The target is a nucleotidyltransferase family protein from Sphingomonadaceae, possibly a single domain of it.

Target sequence: MSKPTAIVLAGSRPGSDPLAAAFGTDLKALVSVGGKPMVRWPVDALLDSGRFGQVRVLAQEPERIGAALPAHPDLVVAASGPSIAATLETLLFDGSVDWPLFVTTADHVLLDREMIDEFCDLSEVADIAVGVVERETLMARLPESQRTWIPFRSGAYSGANMFMLSGKKVLPALELWRSVEQDRKKAWSLLWALGPTNFLGAALRLRTIHQTLDAVGERLGAKVEAIDLSDPLAAVDVDKLADHYLVERLLAERTDG

Starting minibinder sequence: DDDDDGSSSSELFREAEEFLDSFEDLFEKAADDGDMSDSSALILFFYLLILLALVIIVEEAEE

Co-folded model of the target and the binder:
Amino acid sequence: MSKPTAIVLAGSRPGSDPLAAAFGTDLKALVSVGGKPMVRWPVDALLDSGRFGQVRVLAQEPERIGAALPAHPDLVVAASGPSIAATLETLLFDGSVDWPLFVTTADHVLLDREMIDEFCDLSEVADIAVGVVERETLMARLPESQRTWIPFRSGAYSGANMFMLSGKKVLPALELWRSVEQDRKKAWSLLWALGPTNFLGAALRLRTIHQTLDAVGERLGAKVEAIDLSDPLAAVDVDKLADHYLVERLLAERTDG
Amino acid sequence: DDDDDGSSSSELFREAEEFLDSFEDLFEKAADDGDMSDSSALILFFYLLILLALVIIVEEAEE
């Protein structure tokens, strides 16, 4: 039986990322964190996990990203397509990777074996699994963190930039994502259709995140599940200088020894 | 208790408004070409699933 494929999204245009500029590079994925290019951290964790038949890094400049990564028989670095959703749609049909796909980003520096194992084990029955961290869990470890929280009946959540995608049943969700990435009027029409936002907050709090995604899954013809991750650090990414400083400290604590 | 009486509905739902504002900001960055990182793109995908949930809720209320 083939193992799933891990996808690491490492795209940014040269010169377009303020964090990269602050560190004197023009690609975010190459910013040094803990003495390594940022992209090395999730790639190393995924390769070391033993759960994936291939780790595929997608970037606009794959040669530059590839030069920062180790040679490994299971590691492939390839060009991004015109959009992430379109690229994943192409992978559904071109036979170039084994499914399901685990999808994460190059700035998921704190990704580790335990997070990967927990997420992969809990997502086996889903067509779309999304990793999330509950507010009380995150705030207990990182009380100074500022995030957008999505409230539900029994808690509020932040995304962890981890997805498991099963295969062709994911296509309606990918088509929705692609349409919003490529047609700005479509995204505005969706927001406009929602009307006054203060009533929608009450509506979200009537259901748990699980009940909410069950309803989405029925609409999409796919089993959609939130995976409530036990490690609060799963929600940490690196976008701003403050994030970089935090992650440098957390990596030093983790690797001390 | 809160005696600033404009607060009851707004405070209860402020987090949902922050989510929708955050979604709007991410979408505007995507619309501006080259400002959107792949981290933001995955966040957008998560937010789109939640946005679809909100559309479903609105449709149910109209029945």

All structures and outcomes described here come from computational prediction, and no binding has been measured.

The first trial combines F19K and F45L, and the pair is predicted to be very harmful. In the binder's first helix, F19 rests against target I150, whereas the lysine only grazes target P151 and G201. In the second helix, F45 lies against target F163, A173 and W177; leucine keeps the aromatic neighbours but no longer reaches A173. The salt bridge from binder E15 to target R135 also disappears. Both mutations remove a ring from a hydrophobic surface, which plausibly explains the loss, although their shares cannot be separated. The starting design remains the parent sequence.

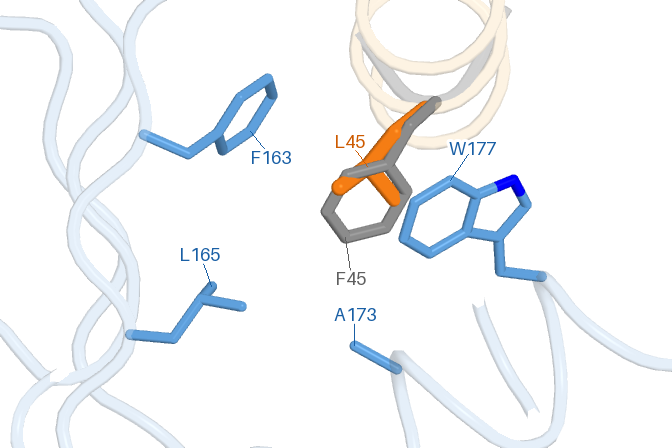
F45L beside target F163, L165, A173 and W177, with the old side chain in gray, the new one in orange and target residues in blue. Dashes in these pictures mark polar contacts in a single prediction; the discussion ignores those that don't recur across predictions.

Together, G34E, L44K, F45Y and E60L are predicted to be harmful, and none is kept. Tyrosine at binder position 45 gives up target A173 but reaches I84, A85 and E181, hydrogen bonding to E181 and the backbone of A85. The glutamate at loop position 34 only brushes target R13 and R184, K44 loses the leucine's faint contact with target V180, and L60 cannot form the glutamate's salt bridge with target R207. New hydrogen bonds thus do not guarantee a better design. The lost charge pair or the cost of burying a hydroxyl may outweigh them.

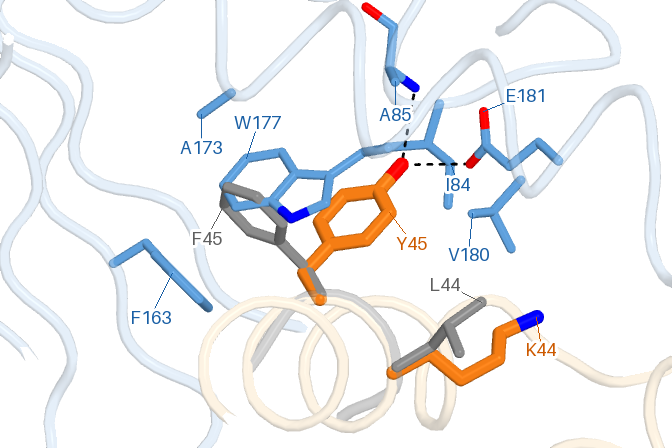
F45Y and L44K with target I84, A85, F163, A173, W177, V180 and E181.

The next trial introduces E17D, E28I, I43Y and L49K, a set predicted to be very harmful. The binder can no longer be placed reliably on the target, so there are no new contacts to interpret, and the set is discarded. All four original residues touch the target only lightly. Binder L49, however, is surrounded by hydrophobic target residues, including I128, F163, L213, V216 and L220. A charge buried there is a reasonable suspect, though the other mutations may contribute.

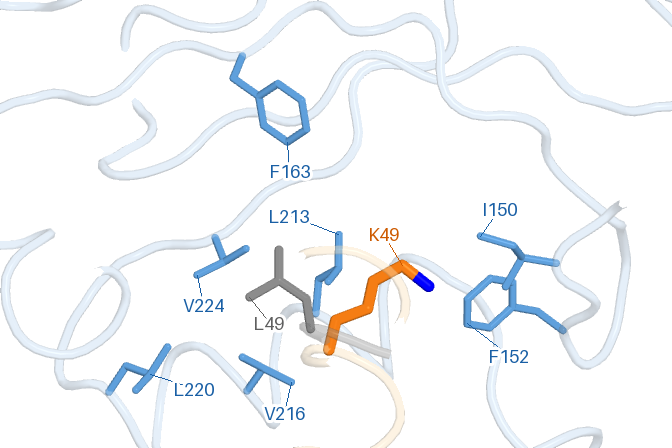
L49K with target I150, F152, F163, L213, V216, L220 and V224.

F27I with E62A is predicted to be helpful. In the first helix, the phenylalanine contacts target V180 and A187, while the isoleucine sits against A187, W188 and L191, and binder L44 closes onto V180. Position 62, near the binder's C terminus, has no lasting contact with either side chain. A better fit of the compact, branched residue to this helical surface is the likelier explanation, but it is not tested alone. Both mutations enter the parent sequence.

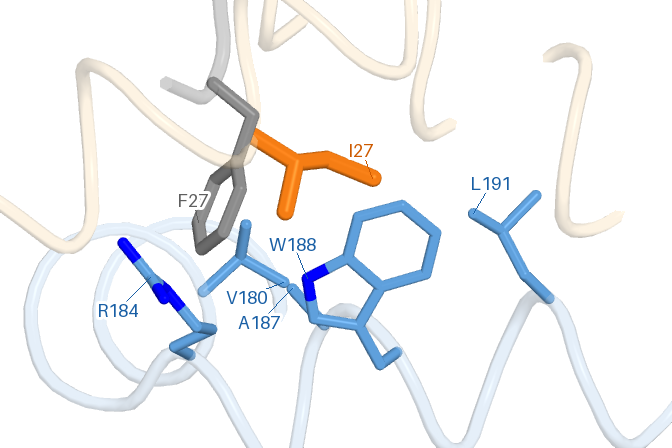
F27I with target V180, R184, A187, W188 and L191.

Pairing F23I with F46L is predicted to be harmless, bringing no gain, and the parent sequence stands. Isoleucine at binder position 23 keeps the contact with target L191. Leucine at 46, in the second helix, retains target V130 and I150 but loses V132 and G159. Both sites appear to accept an aliphatic side chain in place of a ring.

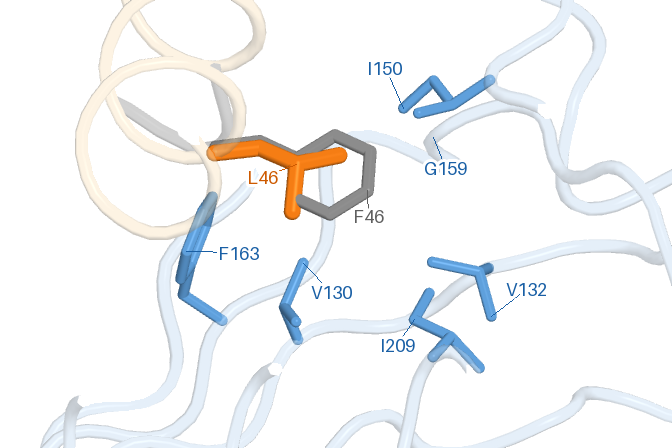
F46L with target V130, V132, I150, G159, F163 and I209.

The single mutation D35E is predicted to be neutral and is not adopted. The aspartate, in the loop between the binder's helices, has no stable partner, while the glutamate forms a backbone hydrogen bond to target R13. A bond from a flexible, probably exposed loop may offer little over a bond to water.

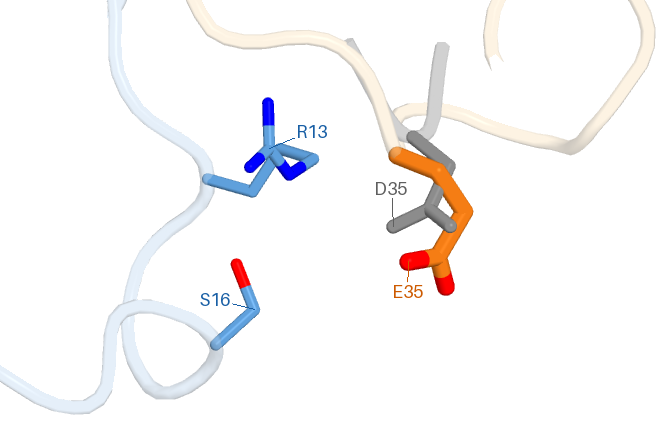
D35E with target R13 and S16.

For E28D, the predicted effect is neutral. Either acid at this first-helix position only skims target R184 and W188, so shortening the side chain has little to disturb. The parent sequence keeps its glutamate.

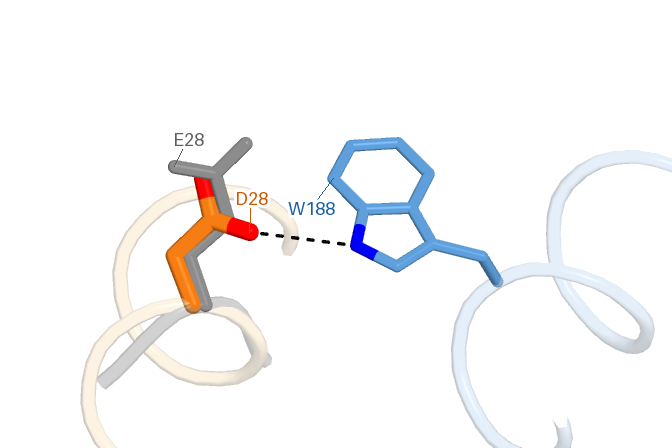
E28D with target W188.

F19Y and V55I are jointly predicted to be harmless but no improvement, and are left out. The tyrosine preserves the binder's contact with target I150, consistent with a ring suiting this site. In the second helix, isoleucine trades the valine's contact with target L194 for L190 and A193, apparently exchanging one hydrophobic fit for an equivalent one.

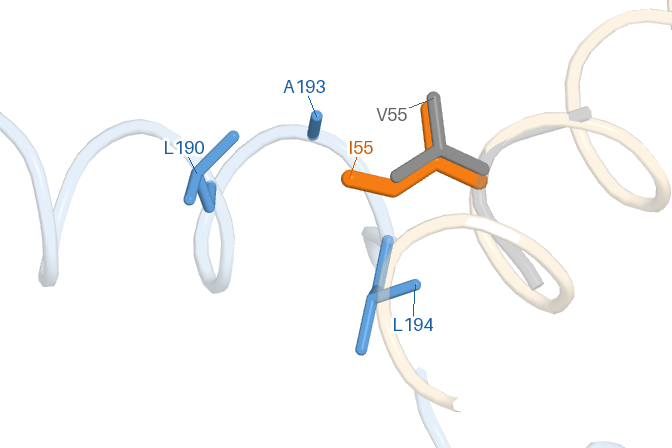
V55I with target L190, A193 and L194.

The combination of F23L and L49V is predicted to be neutral and does not replace the parent sequence. Binder position 23 loosens its hold on target L191, while V49 settles against target V216, one of several residues the leucine only grazes. Tolerance of valine, set beside the result for the group containing L49K, suggests that nonpolar character matters more here than exact size.

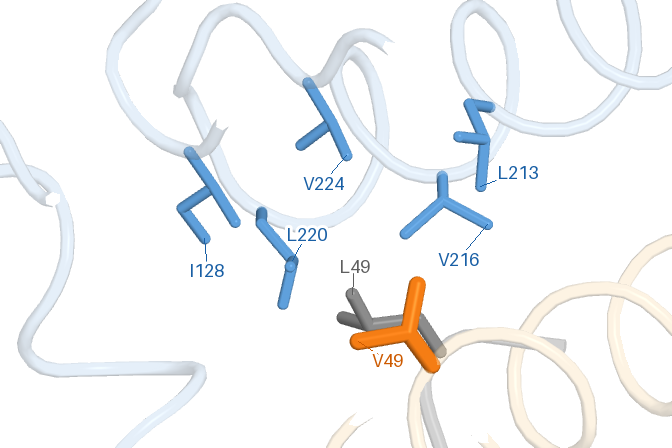
L49V with target I128, L213, V216, L220 and V224.

Introducing A30K and S39K is predicted to be harmless, with no advantage, so neither is carried forward. Binder K30 gains a hydrogen bond to the backbone of target E181. Early in the second helix, S39 hydrogen bonds to target D107, whereas lysine forms salt bridges with D107, D237 and D239. It also comes close to target K28, and binder L42 loses its contact with target T105. Repulsion and the cost of stripping water from charged groups may cancel the attraction.

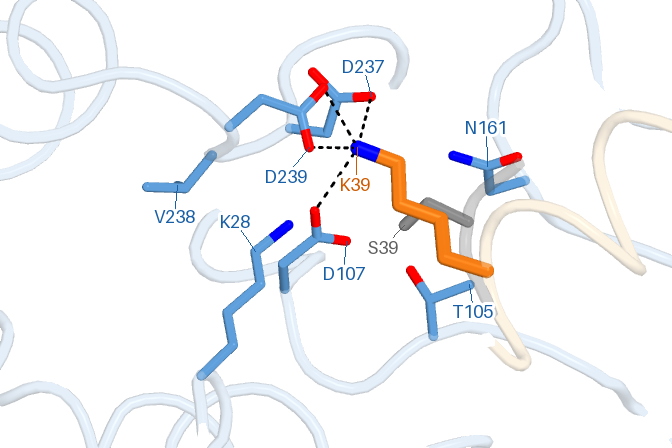
S39K with target K28, T105, D107, N161, D237, V238 and D239.

A31H, made alone, is predicted to be helpful and joins the parent sequence. Both alanine and histidine lie against target R184 from the end of the binder's first helix. The larger, polar ring may cover the arginine and its surroundings more fully. Small gains and losses occur elsewhere, however, and the contacts do not clearly explain the improvement.

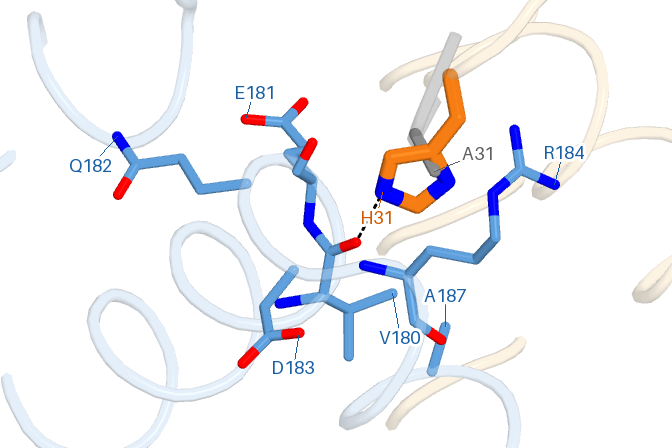
A31H with target V180, E181, Q182, D183, R184 and A187.

The prediction for L42M with F45I is that they are harmful, and both are dropped. Binder L42 nestles among target L9, V103, T104, T105, N161, F163 and W177; methionine loses T104 and W177. Isoleucine at 45 loses target A173, as leucine and tyrosine do. Every replacement of F45 has accompanied a worse design, which suggests a close fit for phenylalanine, although other mutations are present each time.

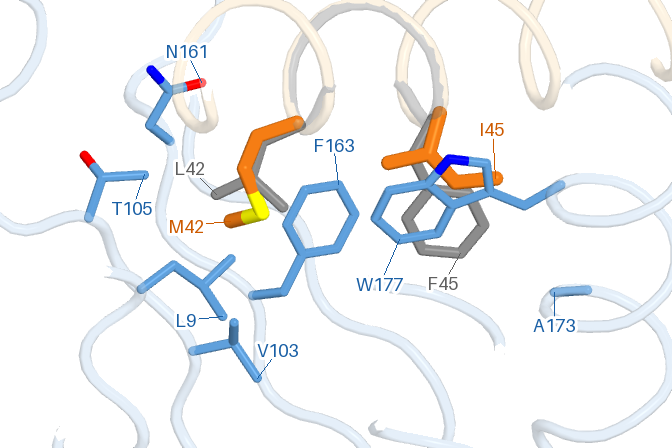
L42M and F45I with target L9, V103, T105, N161, F163, A173 and W177.

Made together, L12Q, A53G, L54A and V58A are predicted to be helpful. In the first helix, glutamine keeps the leucine's contact with target R205, adds a hydrogen bond to it and reaches P151. The other mutations trim the second helix. Position 53 still only grazes target T212 and V216, A54 loses firm contact with target L200 and L204, and A58 leaves target L194. Meanwhile, binder F13 gains target G201 and A202, and binder F19 gains L200. Less bulk may let the first helix settle against this stretch of the target, but no single mutation can be credited. All four pass into the parent sequence.

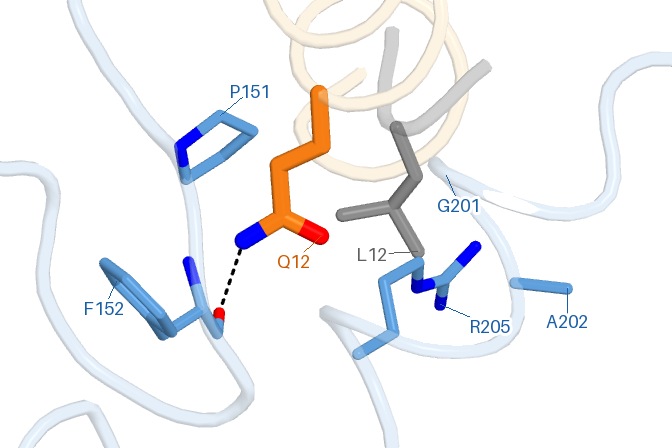
L12Q with target P151, F152, G201, A202 and R205.

On its own, F46M is predicted to be neutral and is not retained. Methionine keeps target V130 and G159 but gives up V132, I150 and I209. As with leucine, a less extensive hydrophobic contact seems sufficient at this binder position.

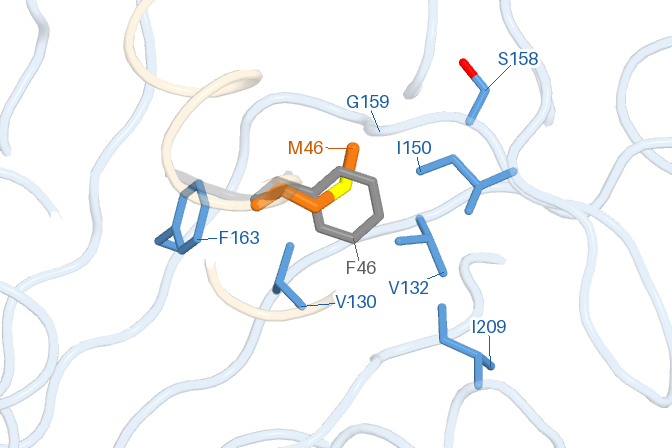
F46M with target V130, V132, I150, S158, G159, F163 and I209.

Shortening a second-helix side chain with L52V is predicted to be harmless, though not beneficial, so leucine stays. Valine holds target V216 and loses L220, while binder L48 picks up target L176, perhaps in compensation.

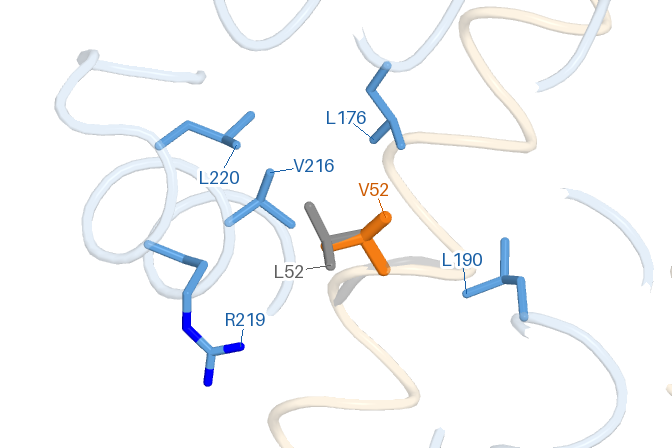
L52V with target L176, L190, V216, R219 and L220.

Q12A is predicted to be neutral, leaving the parent sequence unchanged. Alanine still touches target R205 but loses the hydrogen bond and the contact with P151. The glutamine's bond therefore seems dispensable, and the earlier gain more likely comes from removing the leucine or trimming the binder's second helix.

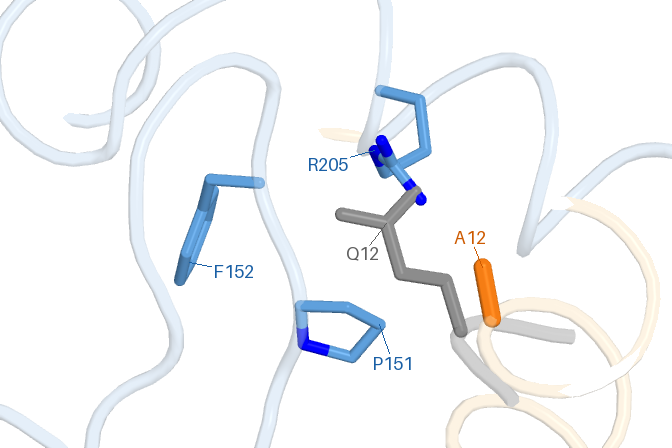
Q12A with target P151, F152 and R205.

The best design overall carries L12Q, F27I, A31H, A53G, L54A, V58A and E62A. It is predicted to be far better than the starting design, and its interface is modelled with confidence.

Final sequence: DDDDDGSSSSEQFREAEEFLDSFEDLIEKAHDDGDMSDSSALILFFYLLILLGAVIIAEEAAE

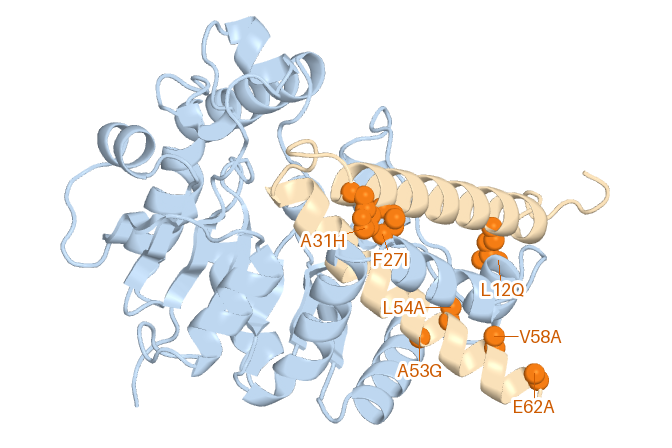
The final complex, with the target in pale blue, the binder in pale orange and side chains that differ from the start as orange spheres.

For this target, the predictions favor a hydrophobic second helix centred on binder L42, against the strands bearing target L9, V103 and F163, and binder F45, against target F163, A173 and W177. Nearby binder positions 46, 49, 52 and 55 accept different nonpolar side chains, and small residues at 53, 54 and 58 are favored as a group alongside the replacement of L12. On the first helix, the predictions support an aromatic residue at 19, a hydrophobic one at 23, isoleucine at 27 and histidine at 31, which in the final model contacts target Q182, D183 and R184 and hydrogen bonds to the backbone of V180.

Polar contacts complete the modelled interface: binder D38 bonds to the backbone of target A10 and G11, binder S39 to target T105 and D107, and binder E15 and E59 pair with target R135 and R219, respectively. Additional polar bonds from binder positions 30, 35 and 39 bring no predicted gain. The changes to avoid, each seen only in combination with others, are replacing F45, disturbing L42, and putting a charge at the hydrophobic binder positions 19 and 49.